A tryptophan in a loop, flanked by two helices, was the most distinctive residue of this site. It belonged to the target, a four helix bundle protein from Persicimonas caeni, and the binder was a nanobody. Every structure and every change in binding described here came from computation, and none was measured.

Target sequence: MRYKRKYTRPHENWVIWKLAMTLCGLTYRITKQIPRDEMWGLQSQMRRAAVSIPSYIAEGAAKGTSRQLRKFLYDSRASLSELETQLKICDDIGFIHAKDIDSAYRVIDNLSPALQAFITSVEGQIKT

Starting nanobody: EVQLVESGGGLVQAGGSLRLSCVASGITIRYEPLAWYRQPPGNERDWVATIVEDLTLYADSVKGRFTVSRDNAKNTLYLQMNSLEPEDTATYYCWDDLKMIWGQGTLVTVSS

Predicted starting complex, target first:
């Protein structure tokens, strides 16, 4: 039986956080295919980038102002860009099967525009 | 006091359609990241659909059948539900991501 948390943070209802968590889990699974001599190189870097994406969203949500939220959403977007590049590297080199690269791209294709739209909404609140 | 008020739920036969409304007060929903959730009897709330700016996203279970939209003039979020199945039976809630508030819910019952 799983422990039932007493409280759930409101940002856990954000689609960008949900998609980021999905991408993070997927990244850990598919990076197992990366050769062992890259354990402290590309594999470690990709997993760090993947963890940063939802972590920045959560941090921004906890800061309490729209300006701070925007700052951390930018950091999340930057980490997403980094991970996408690393996935392309893995695809080009052949470290990860194409089907798994495609699965990650499908999540990114939803997350990237959602994150940008969320940023735009937050910017609208700051300017008003 | 910010409020979200859902309406439009009811009893419908499988294959039927309903349109849910979520009227906002105390906030302007223009460009807000808004979502629909549903809670089947005895289960947790499940994400259904999100609208942010002009982007719409849907849970796999409702793609092609449900459409989320908003009417800024009426400050209202909509969920058009077509081809309803008994598995769609739930209380449907609207949610505003940035204000972190829920509506009270509207019950949808789909009979076979």
């Amino acid at each position: 039986m799983r422990y039932k948390r007493k409280y759930t943070r409101p940002h856990e209802n954000w689609v960008i956080w949900k998609l980021a968590m999905t991408l993070c889990g997927l990244t850990y699974r598919i990076t197992k295919q990366i050769p062992r001599d890259e354990m402290w190189g590309l594999q470690s870097q990709m997993r760090r980038a993947a963890v940063s994406i939802p972590s920045y969203i959560a941090e921004g949500a906890a800061k309490g102002t729209s300006r701070q939220l925007r700052k951390f959403l930018y950091d999340s977007r930057a980490s997403l860009s980094e991970l996408e590049t690393q996935l392309k590297i893995c695809d080009d080199i052949g470290f990860i099967h194409a089907k798994d690269i495609d699965s990650a791209y499908r999540v990114i294709d939803n997350l990237s525009p959602a994150l940008q739209a969320f940023i735009t909404s937050v910017e609208g609140q700051i300017k008003t | 006091e910010v409020q979200l008020v859902e309406s439009g739920g009811g009893l419908v036969q499988a294959g039927g359609s309903l349109r849910l409304s979520c009227v906002a007060s105390g906030i302007t929903i223009r460009y807000e990241p808004l979502a629909w959730y549903r809670q089947p009897p005895g289960n947790e709330r499940d994400w259904v659909a999100t609208i942010v700016e002009d982007l719409t996203l849907y849970a796999d279970s409702v793609k092609g059948r449900f459409t989320v939209s908003r009417d800024n003039a009426k400050n209202t979020l909509y969920l058009q539900m077509n081809s309803l199945e008994p598995e769609d039976t739930a209380t449907y809630y609207c949610w505003d991501d940035l204000k972190m508030i829920w509506g009270q819910g509207t019950l949808v019952t789909v009979s076979s």

Residues were numbered sequentially along each chain, without an antibody numbering scheme. Those marked "target" belonged to the bundle, and all others to the nanobody.

At the start, the tryptophan, target W14, was hydrogen-bonded to the backbone of D97 in CDR3. Nearby, framework residues Y37 and W47 covered target N13, V15 and K18. All three CDRs also reached the helix carrying target A117, F118, S121 and Q125. Each mutant was built on and compared with the incumbent, the best design up to that point.

## Mutant 1

Introducing P33V/D97E/L98I gave looser predicted binding. In CDR1, V33 kept target F118 but lost target S121, which I98 picked up. The longer E97 added a hydrogen bond to the backbone of target V15. These contacts did not explain the loss, and the starting design stayed.

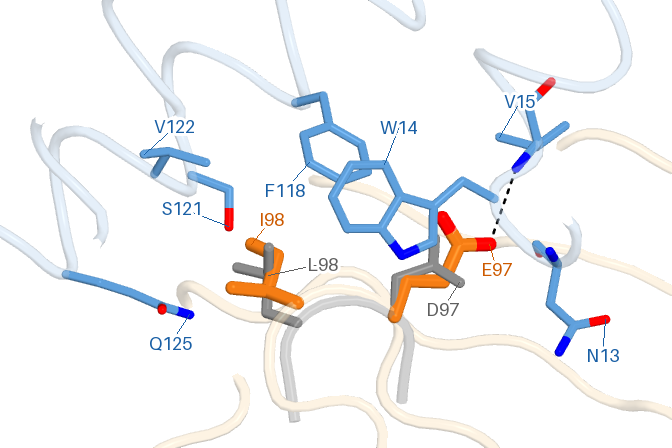
L98I and D97E near target W14, V15 and F118, with old side chains gray, new ones orange and target residues blue. The close-ups each come from a single predicted structure, whose polar contacts are dashed; a bond that most other predictions lack is treated as absent in the text.

## Mutant 2

The predicted outcome of E53Q/L98I/M100D for engagement of the target was a large loss. No reliable binding pose emerged. In CDR3, M100 had rested on target P10, a nonpolar ring that probably suited a charged aspartate poorly, though the other mutations may have contributed.

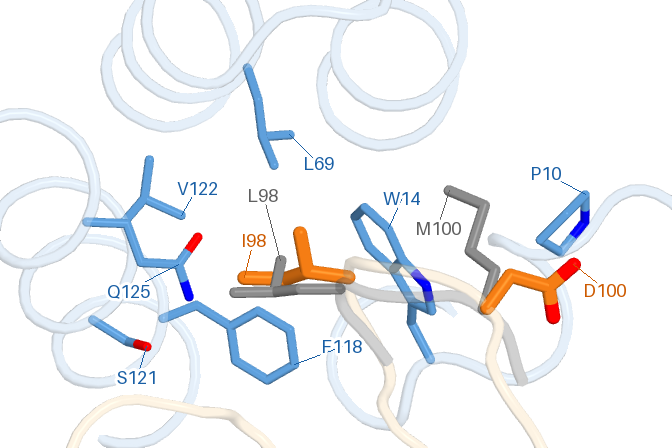
L98I and M100D with target P10, W14 and F118.

## Mutant 3

In the E53A/W95Q/L98Y mutant, modelled recognition of the target was far poorer. The nanobody could not be placed with confidence. Glutamine removed the broad CDR3 ring that had covered target P10 and N13, while tyrosine may have been too bulky beside target F118 and V122.

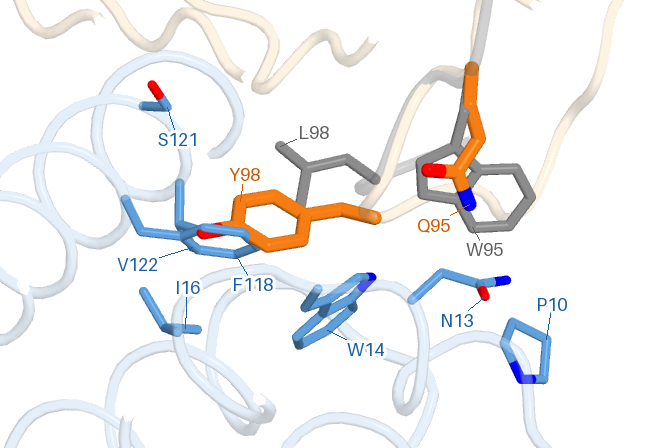
L98Y and W95Q laid onto the incumbent's pose, near target P10, N13 and F118.

## Mutant 4

With Y31F/E53Y/L98Y, we saw much looser predicted binding. The complex was too uncertain to yield contacts. Y31 had bonded to target S121 through its backbone, which phenylalanine could also do, so suspicion fell more on the new tyrosines, at positions that had faced target A117 and F118.

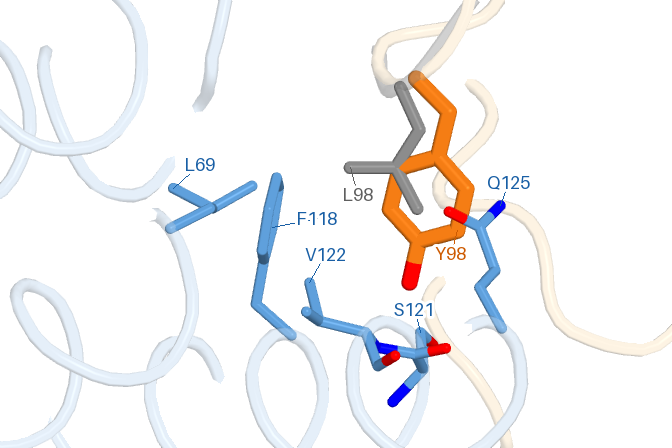
L98Y laid onto the incumbent's pose, among target F118, V122 and Q125.

## Mutant 5

For Y31H/V52I/D97E, the computed outcome was a large improvement in engagement. In CDR2, I52 kept valine's contact with target A117 and, being one carbon larger, also reached target F118. H31 and E97 preserved the backbone hydrogen bonds to target S121 and W14, respectively. Fuller hydrophobic packing was a plausible cause, although V52I was never tested alone. This mutant became the incumbent.

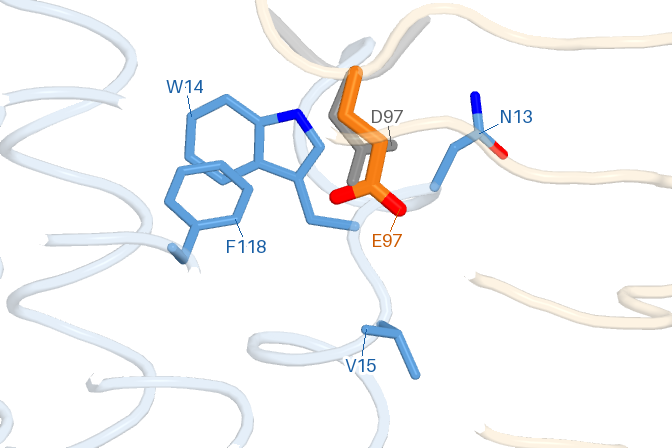
D97E beside target N13, W14, V15 and F118.

## Mutant 6

In W95L/L98G/K99L, predicted recognition was much poorer. No dependable pose was found. Leucine offered less surface than W95 had laid on target P10 and N13, and glycine deleted the side chain touching target F118 and V122. CDR3 probably lost support on both sides of the site.

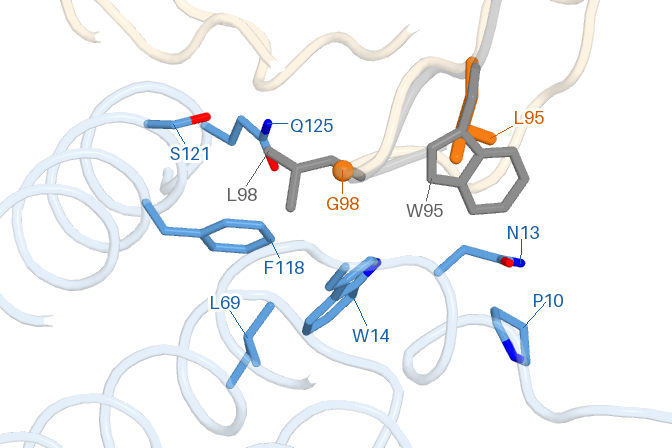
L98G and W95L with target P10, N13 and F118.

## Mutant 7

Introducing P33R/I52S/L57F loosened modelled binding greatly. The nanobody shifted, with R33 bonding to the backbone of target A61 and K63, S52 to that of target G64, and F57 lying against target P10 and W14. Making two nonpolar partners of target F118 polar may have undone the original fit.

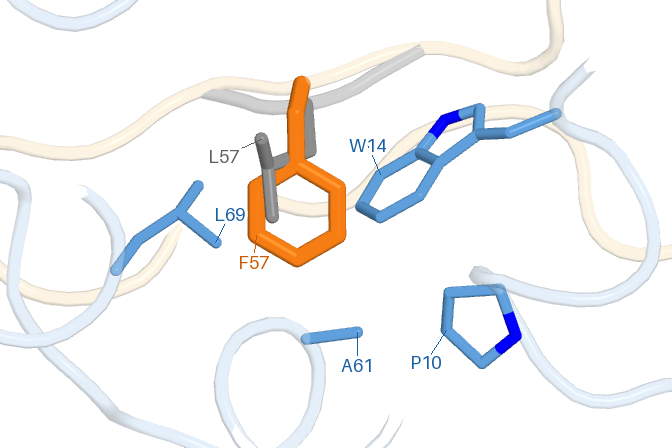
L57F in an overlay of the two binders, with target P10, W14, A61 and L69.

## Mutant 8

The expected effect of I52P/E97A/L98A on engagement was a heavy loss. In an altered pose, P52 met target A114, A97 met target N110, and the A98 backbone bonded to target T22. The alanines were presumably too short to cover target W14 and F118 as their predecessors had.

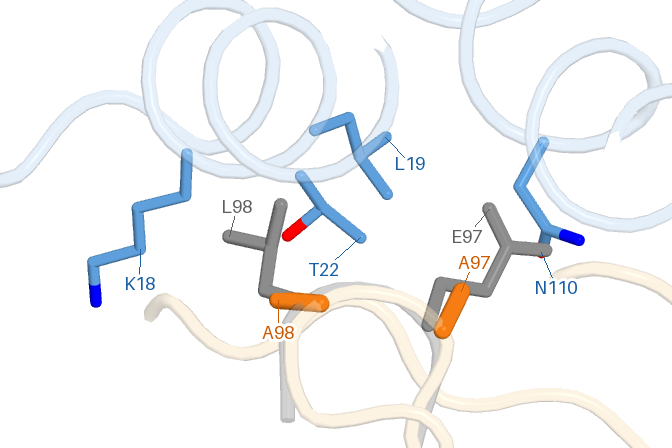
L98A and E97A in an overlay of the two binders, with target K18, L19, T22 and N110.

## Mutant 9

In the P33V/E53G/M100A mutant, predicted recognition was better. Yet each mutation shed contacts: V33 lost target S121, A100 lost target W14, and G53 gave up target A117 and T120 along with a hydrogen bond to target S121.

The gains lay elsewhere. I52 reached target A114, while H31 settled against target G124 and switched its backbone hydrogen bond from target S121 to target Q125. Trimming positions 53 and 100 may have let the loops seat differently. All three mutations passed into the new incumbent.

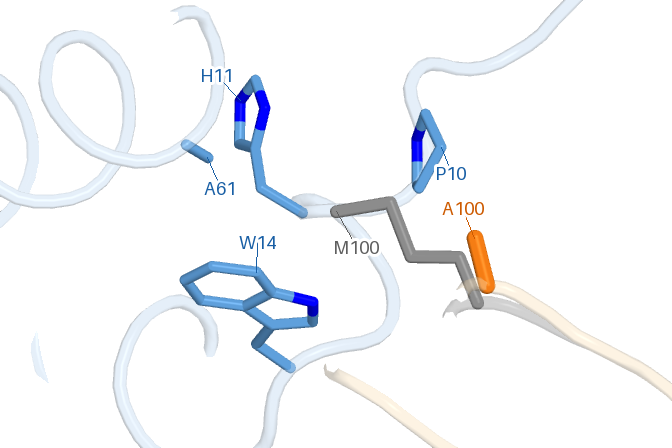
M100A near target P10, H11 and W14.

## Mutant 10

With T50M/L55S/E97M, computed binding became far looser. No convincing complex formed. Serine removed the CDR2 leucine spanning target P113, A114 and A117, and M97 could not be expected to replace glutamate's hydrogen bond to the backbone of target V15. M50 may also have crowded that valine.

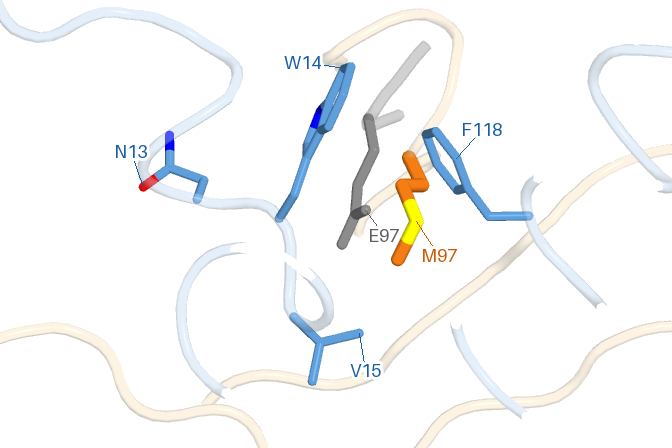
E97M with target W14, V15 and F118.

## Mutant 11

The outcome of H31F/T50P/I52K was a large loss in predicted engagement. The pose was left unresolved. Lysine brought a charge to the position facing target A114, A117 and F118, where burial would probably be costly, and proline may have distorted the strand leading into CDR2.

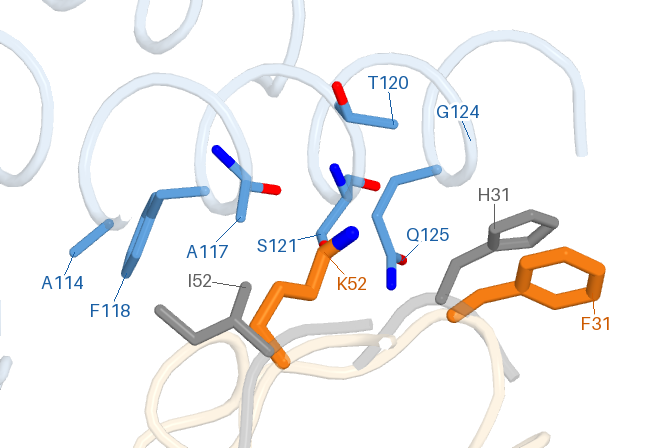
I52K and H31F laid onto the incumbent's pose, near target A117, F118 and Q125.

## Mutant 12

In H31S/E32N/L98K, modelled recognition was far poorer. The nanobody sat differently, with S31 grazing target G64 and neither N32 nor K98 holding a lasting contact. All three replaced residues had converged on target Q125, so an anchor on that helix was probably lost.

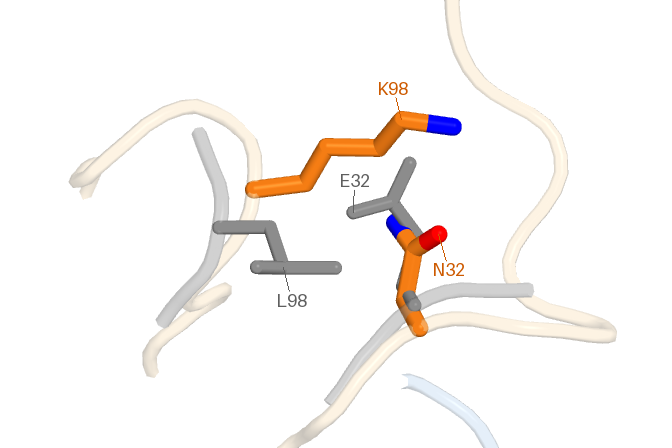
L98K and E32N in an overlay of the two binders, with no target residue near enough to draw.

## Mutant 13

Introducing E32S/I52V/E97Q gave much looser predicted binding. The short S32 lost the hydrogen bond to target Q125, and V52 no longer reached target A114. Bonds from K99 to target Q125 and from W95 to the backbone of target N13 also vanished. Q97 kept glutamate's hydrogen bonds, suggesting that the cost lay in those other losses or in its missing charge.

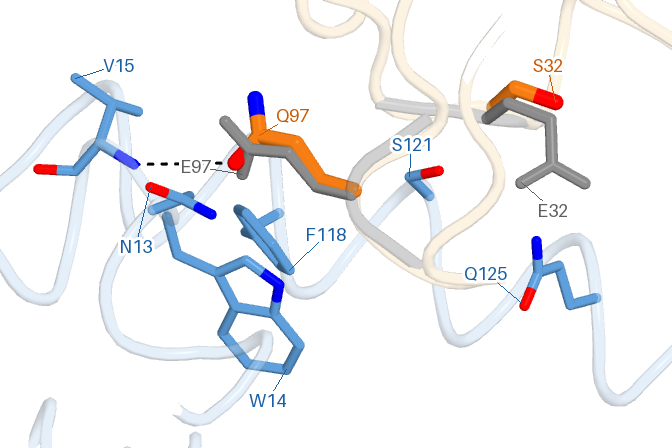
E97Q and E32S with target W14, V15, S121 and Q125.

## Mutant 14

For E32T/I52V/E97V, the computed result was a steep loss of engagement. No trustworthy pose remained. Threonine was probably too short to reach target Q125, and V97 had no side-chain group able to bond to the backbone of target V15.

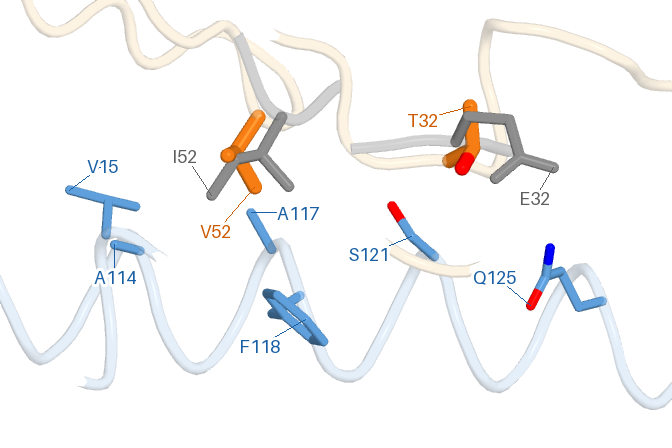
I52V and E32T near target A114, F118 and Q125.

## Mutant 15

In the V33R/T50I/L98V mutant, recognition was predicted to be much poorer. Its placement was uncertain. V33 and L98 had both touched target F118, a ring likely to be poorly served by a long, charged arginine at one position and a shortened side chain at the other.

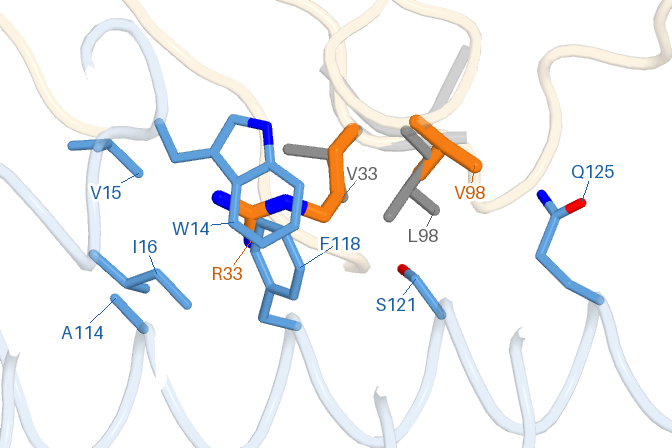
V33R and L98V laid onto the incumbent's pose, near target W14, F118 and S121.

## Mutant 16

With T50H/G53T/L98Y, we saw far looser modelled binding. T53 touched target T120 and S121, while Y98 left target F118 and V122 to reach target L69 and bond to target S66. H50 stayed on target V15, but W47 lost it. I52 also lost target F118, and E32 its bond to target Q125. New contacts at the rim apparently could not repay those lost at the centre.

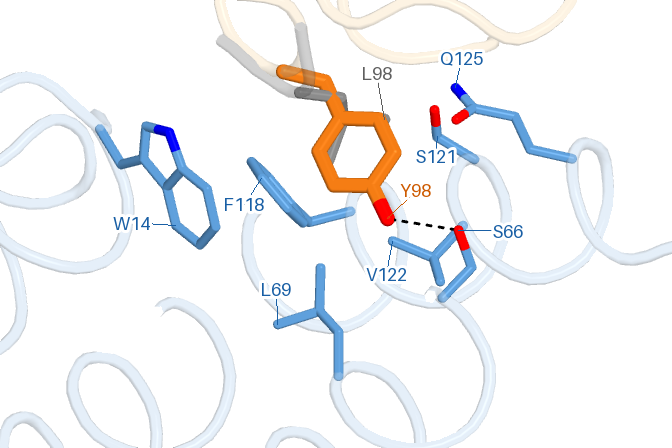
L98Y among target S66, L69, F118 and Q125.

## Mutant 17

The predicted outcome of H31N/E32A/L57F for engagement was a loss. N31 added a hydrogen bond to the backbone of target G124, but A32 forfeited the one to target Q125. F57 traded target N110 for target A114, which I52 relinquished, and W95 came away from target N13. The losses seemed to outweigh the new bond.

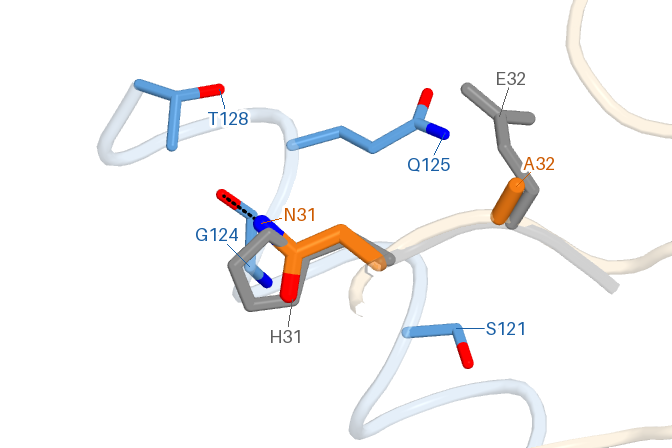
H31N and E32A beside target S121, G124 and Q125.

## Mutant 18

In H31G/V33A/A100M, computed recognition was poorer. A33 still touched target F118, and M100 regained target W14. However, G31 bonded to target S121 instead of target Q125, I52 lost target A114, and W95 and K99 lost their hydrogen bonds. This partial return to the earlier arrangement may have accounted for the decline.

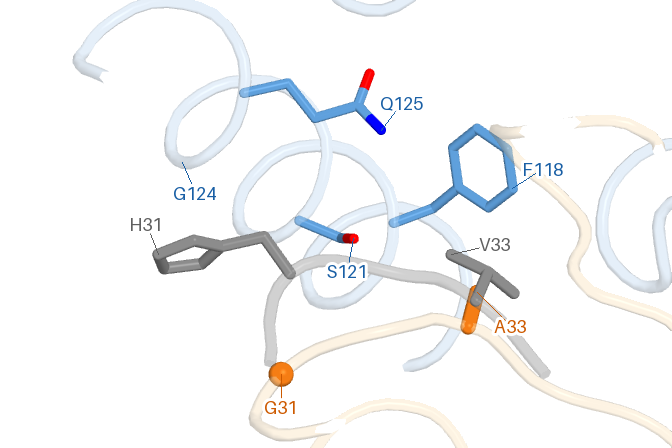
H31G and V33A with target F118, S121, G124 and Q125.

## Mutant 19

Introducing I52R/E97L/L98I made predicted binding much looser. No pose could be assigned reliably. Like lysine before it, R52 probably clashed with the nonpolar patch around target A117 and F118, while L97 lacked the carboxylate that had bonded to the backbone of target V15.

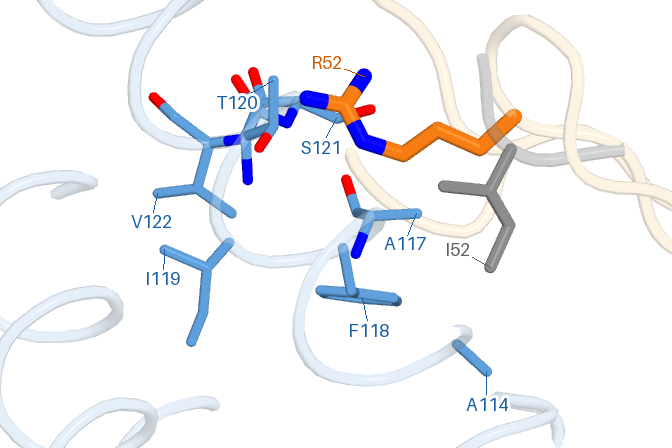
I52R laid onto the incumbent's pose, near target A114, A117 and F118.

## What the predictions favored

The best design overall was mutant 9, which carried Y31H/V52I/D97E and P33V/E53G/M100A. It was predicted to bind far better than the start, through a confidently modelled interface.

Final nanobody: EVQLVESGGGLVQAGGSLRLSCVASGITIRHEVLAWYRQPPGNERDWVATIIGDLTLYADSVKGRFTVSRDNAKNTLYLQMNSLEPEDTATYYCWDELKAIWGQGTLVTVSS

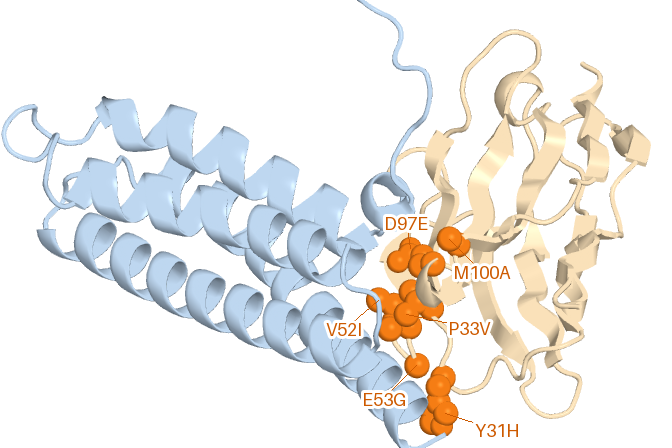
The final complex, with the target pale blue, the nanobody pale orange and side chains differing from the start as orange spheres.

Because mutations always came in threes, preferences at single positions remained inferences. The predictions favored aliphatic side chains around target F118: valine at 33, isoleucine at 52 and leucine at 98, with L55 covering the neighbouring target P113, A114 and A117. Every mutant that replaced L98 fared worse, even with isoleucine.

Hydrogen bonds flanked this nonpolar centre. On one side, the predictions favored glutamate at 97 against target W14 and V15, a small threonine at 50, and the aromatic Y37 and W95 on target N13. On the other, they favored a long polar side chain, E32, joining K99 and the H31 backbone at target Q125. Small residues sufficed at 53 and 100.

The changes to avoid, by these predictions, were positive charges at 33, 52 or 98, tyrosine or a shortened side chain at 98, and the loss of W95 or of either glutamate at 32 and 97.